# Two minibinder helices against a DUF192 protein

The starting design is a 93-residue minibinder that lays its second and third helices against a DUF192 domain-containing protein from unclassified Candidatus Micrarchaeota. Every structure and binding outcome here is computed, not measured.

Target sequence: MVQVRKKANKRVLWPYCATASTHFRKMKGIMFKKAFEPLLFDFDEEGTRRNAIHSFFCPQFDAVFLDSSKKIVDVIPQIKPWNPFIVPAKPARYLIETPAGDAKRVRVKIGMQLEWK

Starting design: EEEEEEEEEEEFEEELDEYFEDDGEEGEMFAQFLRYLKKQLKVVKRLSKDDSEESKESKKYLLLMLKAFLKYLKKKNKPELVKFAERLIKLLQ

Modelled complex:
């Protein structure tokens, strides 16, 4: 679990964000869940298509993509299940998957710099 | 063995491309997810060489995903894609 904050003013966006650090946890993601805590992924390498995600067997969610400097580069809200290929608009290294509507609730925006510990 | 795996991989991709052209948007959706599962199979096989707890969990979960998708394909009456899913299950075991 990590806390995710806006870097500029330390505003806490998510006080408890789970991490997907192993291949198993990354592959499992939020599949087969009805409710989940925000989940942080590290893709290891920055990219677009190589870091595409899917929503098979997933609840509806928001995807927040960040580059290597932890700056938000794409926000895709309200992703419906059964989408096999969801690509960030710009190269991304990190992803936060949240319950649908959460990205708007915490007021994330493209260009916002985040940090977590 | 490595040459044999590469030939099977190429044959799998060719057959999947052929199906994709015949089944429109829905076929594309399922084929892309099968390609995702195949990529995970490669990672799991590589990880399984060290017999770690992580590799065992990944293999178990990938098998669960493949079986769930197989069930879904049967419900959608996609017998050709069921064959692809069954081939991935055999390769994993």
């Amino acid at each position: 679990m990590v806390q995710v904050r806006k870097k500029a003013n330390k505003r806490v966006l998510w006080p408890y964000c789970a991490t997907a650090s192993t291949h198993f946890r990354k592959m499992k993601g939020i599949m087969f869940k009805k409710a989940f805590e925000p989940l942080l992924f590290d893709f290891d390498e920055e990219g677009t298509r190589r870091n595409a995600i899917h929503s098979f067997f997933c609840p509806q969610f928001d995807a927040v993509f960040l580059d290597s400097s932890k700056k938000i580069v794409d926000v895709i809200p309200q992703i419906k299940p059964w989408n096999p290929f969801i690509v960030p608009a710009k190269p991304a290294r990190y992803l936060i998957e949240t319950p649908a509507g959460d990205a708007k609730r915490v007021r994330v925006k493209i260009g916002m710099q985040l940090e977590w510990k | 063995e490595e040459e044999e795996e590469e030939e099977e991989e190429e044959e799998f991709e060719e057959e999947l491309d052929e199906y994709f052209e015949d089944d429109g948007e829905e076929g594309e959706m399922f084929a892309q997810f099968l390609r995702y599962l195949k990529k995970q199979l490669k990672v799991v096989k590589r990880l399984s060489k060290d017999d770690s707890e992580e590799s065992k969990e990944s293999k178990k979960y990938l098998l669960l995903m493949l079986k769930a998708f197989l069930k879904y394909l049967k419900k959608k009456n996609k017998p050709e894609l069921v064959k692809f899913a069954e081939r991935l299950i055999k390769l994993l075991q």

The site combines a helical stretch of the target, carrying H23, F24, M27 and K28, with loops carrying T22, M31, F32, H54, F56, F57, W82, P84 and F85. Binder helix 2 runs from those loops toward target H23, and helix 3 runs back toward target W82. Each design is made from, and compared with, the best so far, which we call the template.

## The middle of the interface and its rims

How does Q40N+M65V compare with the starting template?

Result: It probably underperforms. On helix 2, binder Q40 hydrogen-bonds to target H23 and rests against M27, while M65 on helix 3 meets target M27 and M31. With both shortened, no reliable bound arrangement emerges, and we cannot separate their effects.

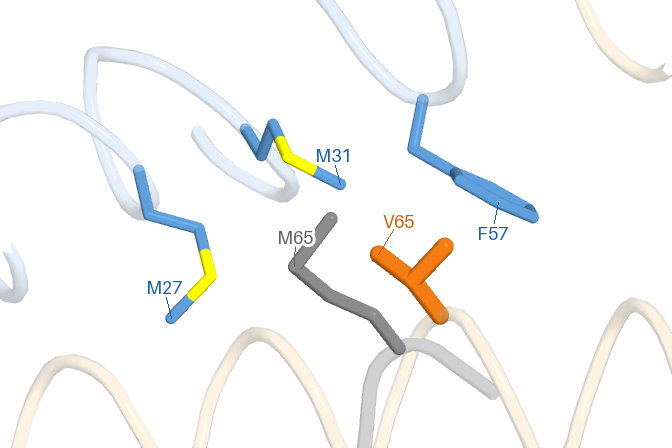
M65V overlaid on the template's pose near target M27, M31 and F57, with the old side chain gray, the new one orange and target residues blue. The close-ups each come from a single predicted structure, whose polar contacts are dashed; the text goes by what most predictions agree on, which may be fewer bonds.

Does F33M+Y61D+L64F+F69I strengthen the binder's hold?

Result: No, predicted binding gets weaker. In the template, binder F33 and F69 share target F56, L64 meets target F32, and Y61 lies across target F24, M27, K28 and F32. The design cannot be placed with confidence. A charged aspartate in that largely oily patch is one suspect among four.

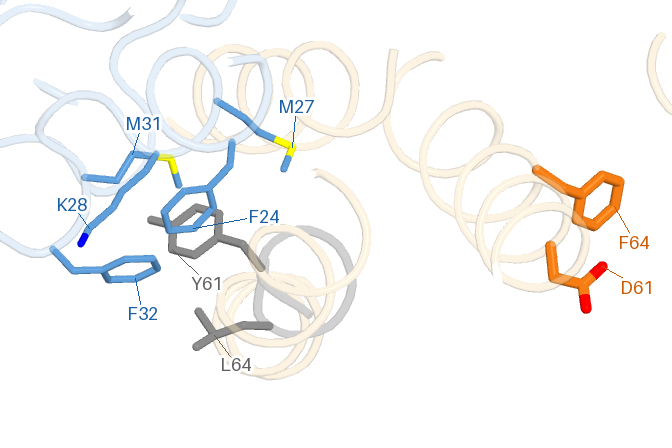
Y61D and L64F on the template's pose, beside target F24, M27, K28, M31 and F32.

Should we expect Y36S to keep, gain or lose binding?

Result: It is likely to lose binding. Binder Y36, midway along helix 2, leans on target H54, and with serine the docking becomes uncertain. Since this edit stands alone, we can infer that the large ring provides useful packing.

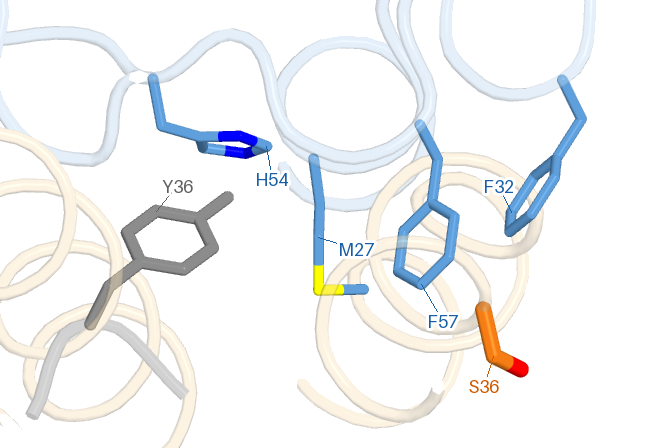
Y36S on the template's pose, near target M27, F32, H54 and F57.

How does Q32S+F69A fare against the template?

Result: It probably does worse. Binder Q32 touches target P84 and F85, and binder F69 touches target F56. Both edits remove surface facing the loops, which may be why no dependable complex is found.

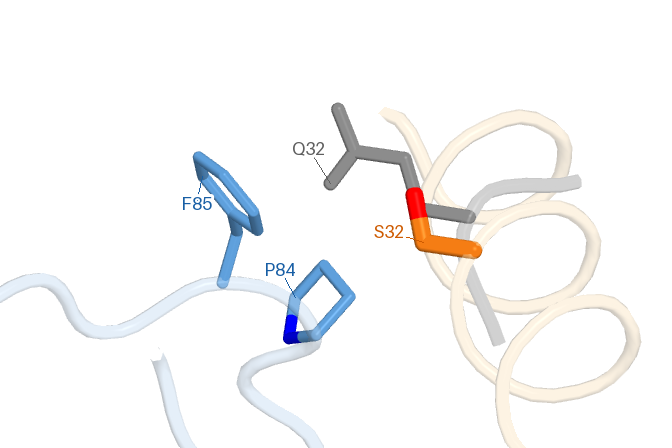
Q32S beside target P84 and F85.

Does Q32P+F33Y+E54F+F69L tighten the grip?

Result: No, the modelled grip loosens, and the binder's placement is unresolved. Binder E54 rests on target T22 and hydrogen-bonds to the backbone of H23, a bond that a phenylalanine side chain cannot make. Proline may also distort helix 2, and the other two edits alter residues facing target F56.

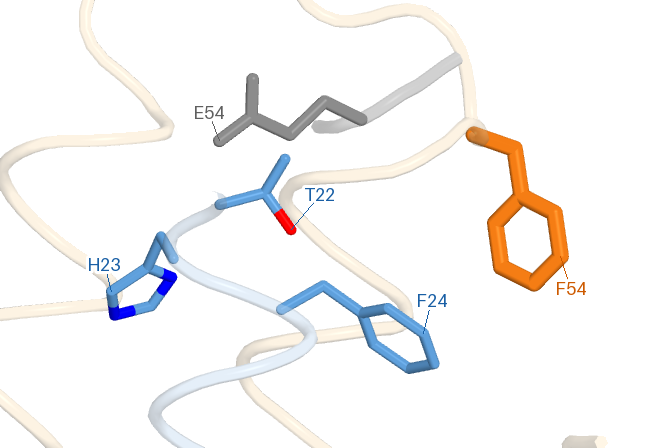
E54F on the template's pose, near target T22, H23 and F24.

Will M29S+Q40N+S48L+S58A keep, gain or lose binding?

Result: A loss is likely, with no trustworthy arrangement to inspect. In the template, binder M29 touches target F56 and P84, while S48 has no steady partner. Binder Q40 and S58 both hydrogen-bond to target H23, and S58 also bonds to the backbone of target F24. Disturbing that polar cluster could explain the loss.

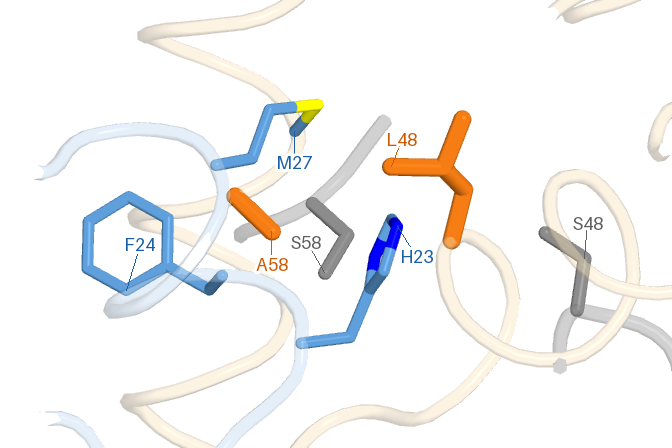
S58A and S48L on the template's pose, with target H23, F24 and M27.

## The surface from target F24 to H54

How does Y61F measure up to the template?

Result: It probably outperforms it, and becomes the new template. Binder F61 keeps the tyrosine's contacts with target F24, M27, K28 and F32, and adds M31. Only a hydroxyl has gone, so the plain ring presumably settles better among these methionines and phenylalanines.

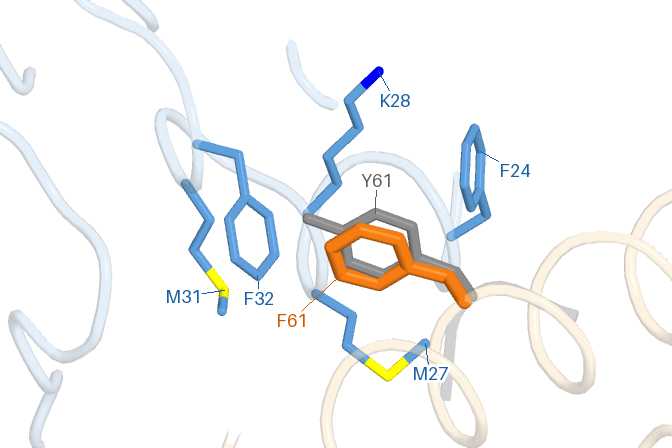
Y61F among target F24, M27, K28, M31 and F32.

Does Y36N+Y72F strengthen binding, now that F61 is in place?

Result: No, predicted binding is far weaker, with no convincing fit. In the template, binder Y36 meets target H54 and binder Y72 meets target W82. Position 72 keeps a ring while 36 loses one, so Y36S suggests where the trouble lies, without clearing Y72F.

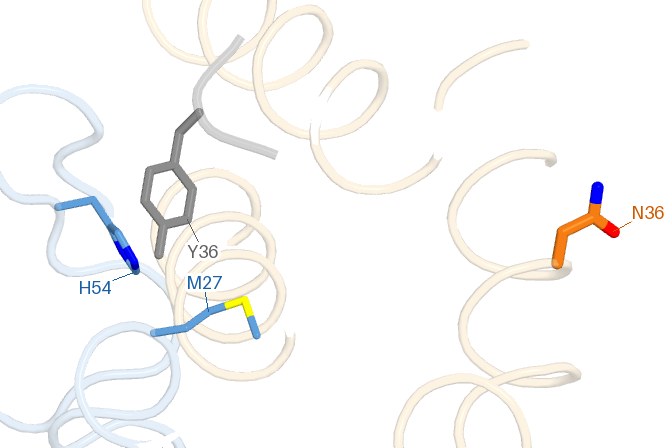
Y36N on the template's pose, near target M27 and H54.

Is Y36G expected to keep, gain or lose binding?

Result: It is likely to lose a great deal. Glycine leaves no side chain to meet target H54, and the binder finds no settled position. Glycine also favors flexibility over helix formation, so lost packing and a looser helix may both contribute.

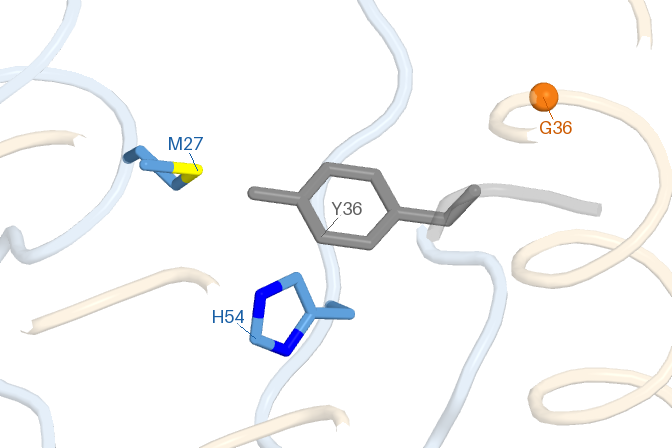
Y36G on the template's pose, near target M27 and H54.

Where does F30M+E54K+M65F+Y72F stand relative to the template?

Result: Probably far below it. The edits remove a ring facing target F56, reverse the charge beside the target's H23 backbone, put a rigid ring by M27 and M31, and drop a hydroxyl near W82. The modelled complex is too uncertain to show which matters.

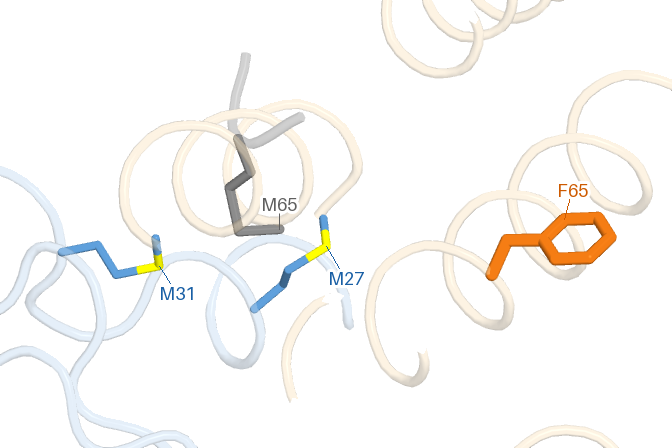
M65F on the template's pose, beside target M27 and M31.

Does F61M improve the hold on the target?

Result: No, binding is predicted to weaken. Binder M61 still reaches target F24, M27, K28 and F32 but gives up M31, and a new contact between binder F69 and target F57 does not compensate. Methionine is hydrophobic too, so the ring's flat, rigid shape seems to count.

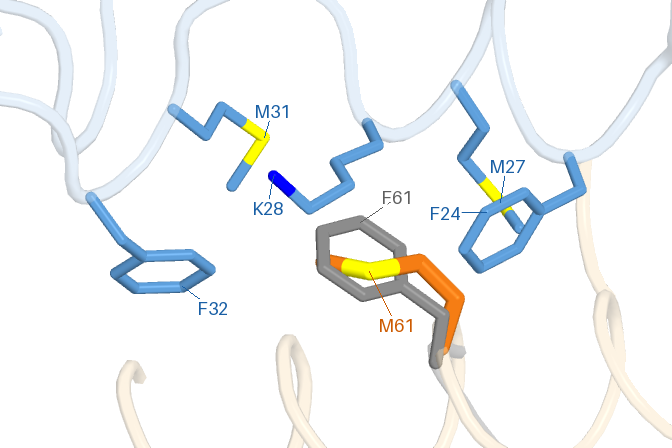
F61M among target F24, M27, K28, M31 and F32.

## Target H23 and the M31–F32 patch

Would V43I+M65V keep, gain or lose binding?

Result: It is likely to gain substantially, and both edits enter the template. Binder I43 keeps the valine's contact with target H23, using a slightly larger side chain. Binder position 65 shifts from target M27 and M31 to M31 and F32, and binder F69 picks up target F57. The helices may seat more snugly, though neither edit can take the credit alone. Recall that M65V also appears in our first, weaker design: a combination's outcome is no verdict on each member.

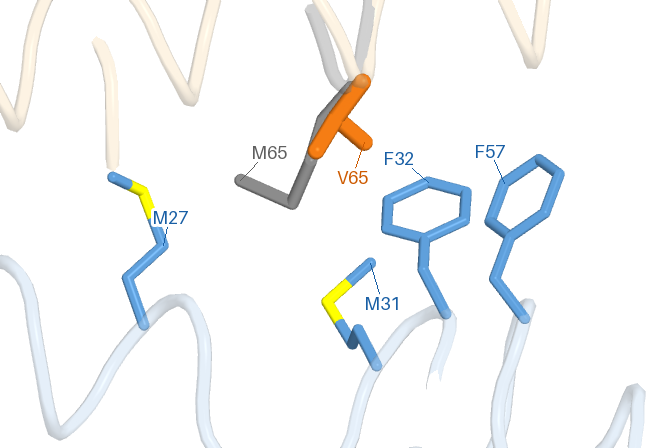
M65V with target M27, M31, F32 and F57.

How does I43T+F61M+L64V+Y72L compare with this updated template?

Result: It probably falls short. Binder T43, V64 and L72 still touch target H23, F32 and W82, respectively, but M61 again loses target M31. That echoes F61M alone, although the other, smaller side chains may also cover their partners less fully.

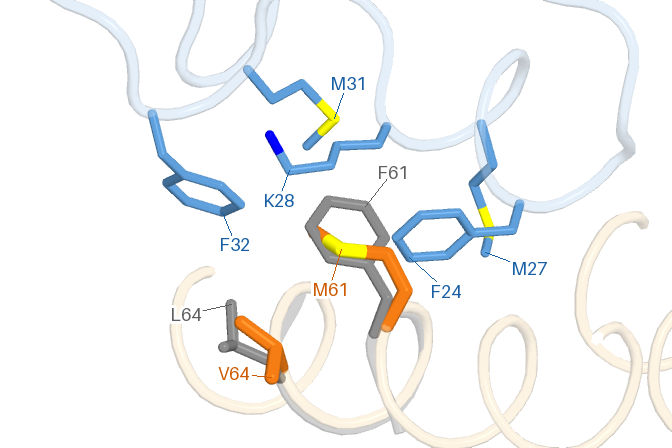
F61M and L64V near target F24, M27, K28, M31 and F32.

## The aromatic loops and neighboring M27

Does F33Y+Q40D+L64A+Y72T make the binder hold more firmly?

Result: No, computed binding is much weaker, and no clear docking emerges. Binder F33 gains a hydroxyl near target H54 and F56, Q40 becomes shorter and charged beside target M27, and the side chains facing target F32 and W82 shrink. More polarity and less packing plausibly suit this surface poorly.

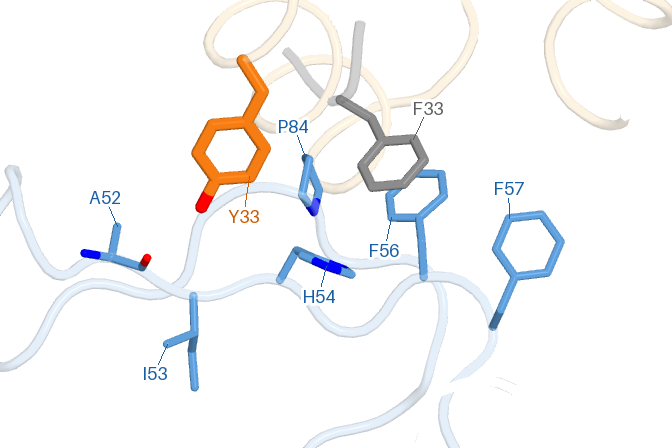
F33Y on the template's pose, with target residues including H54, F56, F57 and P84.

Do we expect L62Y+F69S to keep, gain or lose binding?

Result: A large loss is likely. Binder L62 lies against target M27, and F69 against target F56 and F57. Tyrosine may crowd the first spot while serine leaves the second uncovered, but without a credible complex this remains inference.

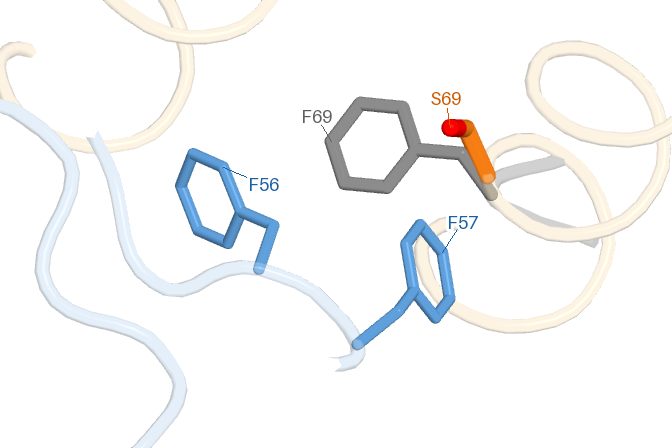
F69S beside target F56 and F57.

How does M29S alone compare with the template?

Result: It probably matches it, and the template keeps M29. The serine retains target P84 but lets go of F56. That contact appears dispensable, perhaps because binder F30 and F33 also cover the same ring.

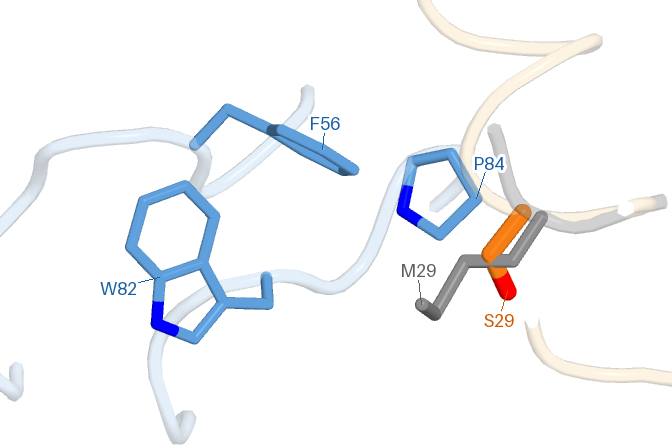
M29S near target F56, W82 and P84.

Does E1G+Y36W+K38T+F69L strengthen the interaction?

Result: Yes, predicted binding strengthens, and all four edits join the template. Binder W36 keeps target H54 and extends to M27, while L69 releases target F56 but keeps F57. Elsewhere, binder M29 gains target W82, E54 gains target F24, and V65 gains target F57. Binder positions 1 and 38 make no steady target contact before or after. The broader ring at 36 is an appealing explanation, consistent with the losses from small residues there, but it is not tested alone.

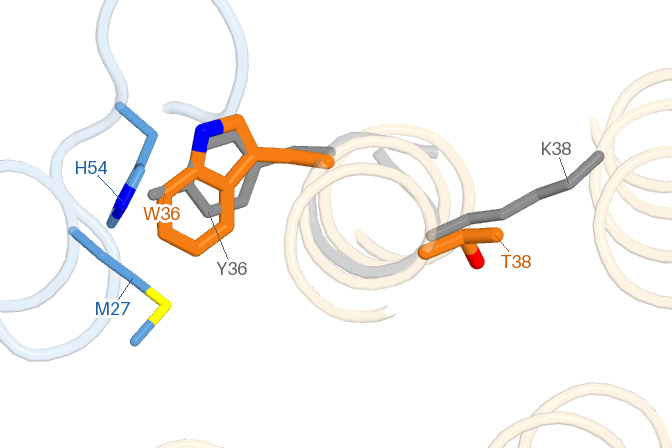
Y36W and K38T with target M27 and H54.

Is F30L+Q32Y+S58D+L69S likely to keep, gain or lose binding?

Result: It is likely to lose heavily, leaving the binder's position in doubt. In the template, binder F30, Q32 and L69 meet target F56, P84 and F57, respectively, and S58 now only grazes target H23, F24 and M27. Serine at 69 again accompanies a large loss, though a poorly accommodated charge at 58 or either helix 2 edit could contribute.

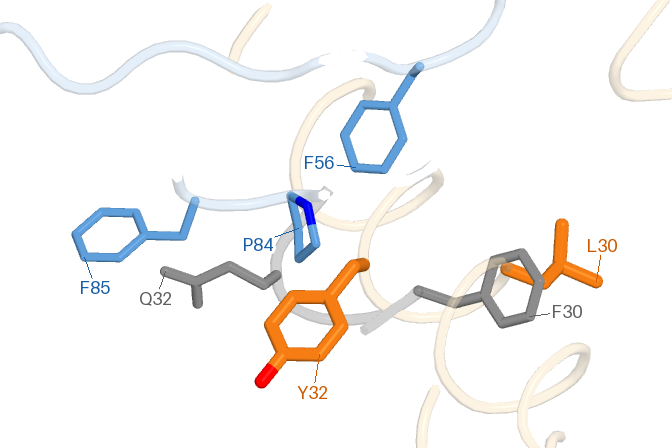
Q32Y and F30L near target F56, P84 and F85.

How does Q32R+Q40S perform against the template?

Result: It probably underperforms. Binder S40 loses the hydrogen bond to target H23 and only brushes M27. R32 reaches target F85 as well as P84, but sits near the like charge of target R49. Either the missing bond or the repulsion could outweigh the added packing, which includes binder F33 on target F57.

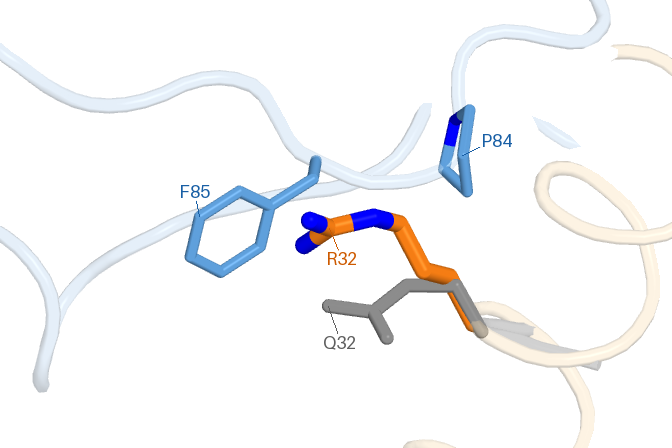
Q32R beside target P84 and F85.

## The whole interface

The best design carries E1G+Y36W+K38T+V43I+Y61F+M65V+F69L. It is predicted to bind far better than the start, with a confidently modelled interface.

Final design: GEEEEEEEEEEFEEELDEYFEDDGEEGEMFAQFLRWLTKQLKIVKRLSKDDSEESKESKKFLLLVLKALLKYLKKKNKPELVKFAERLIKLLQ

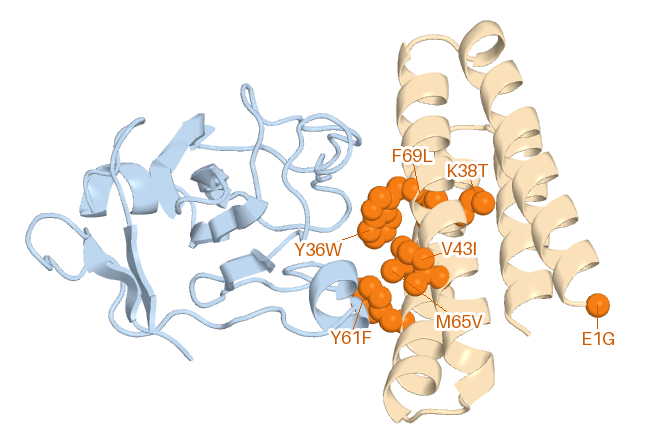
The final complex, with the target pale blue, the binder pale orange and side chains that differ from the start as orange spheres.

So what does this target want? The predictions favor a fitted hydrophobic face with two aromatic anchors. At binder position 61, phenylalanine spans the patch from target F24 to F32 and beats both tyrosine and methionine. At 36, a large ring is favored against target H54, with tryptophan also reaching M27.

Around these anchors, the evidence comes from combined edits. The favored binder has I43 against target H23, compact V65 against target M31, F32 and F57, and L69 against target F57. It retains F30 and F33 over target F56, L64 by target F32, and Y72 by target W82. Its hydrogen bonds come from Q40, to target H23, and E54, to the backbone of target H23 and F24. Binder position 29, tested alone, tolerates serine.

The predictions argue most directly against small residues at 36 and against replacing phenylalanine at 61. More tentatively, they discourage shortening Q40, replacing E54, cutting 69 down to alanine or serine, putting charge into the hydrophobic face, and placing a positive side chain beside target R49.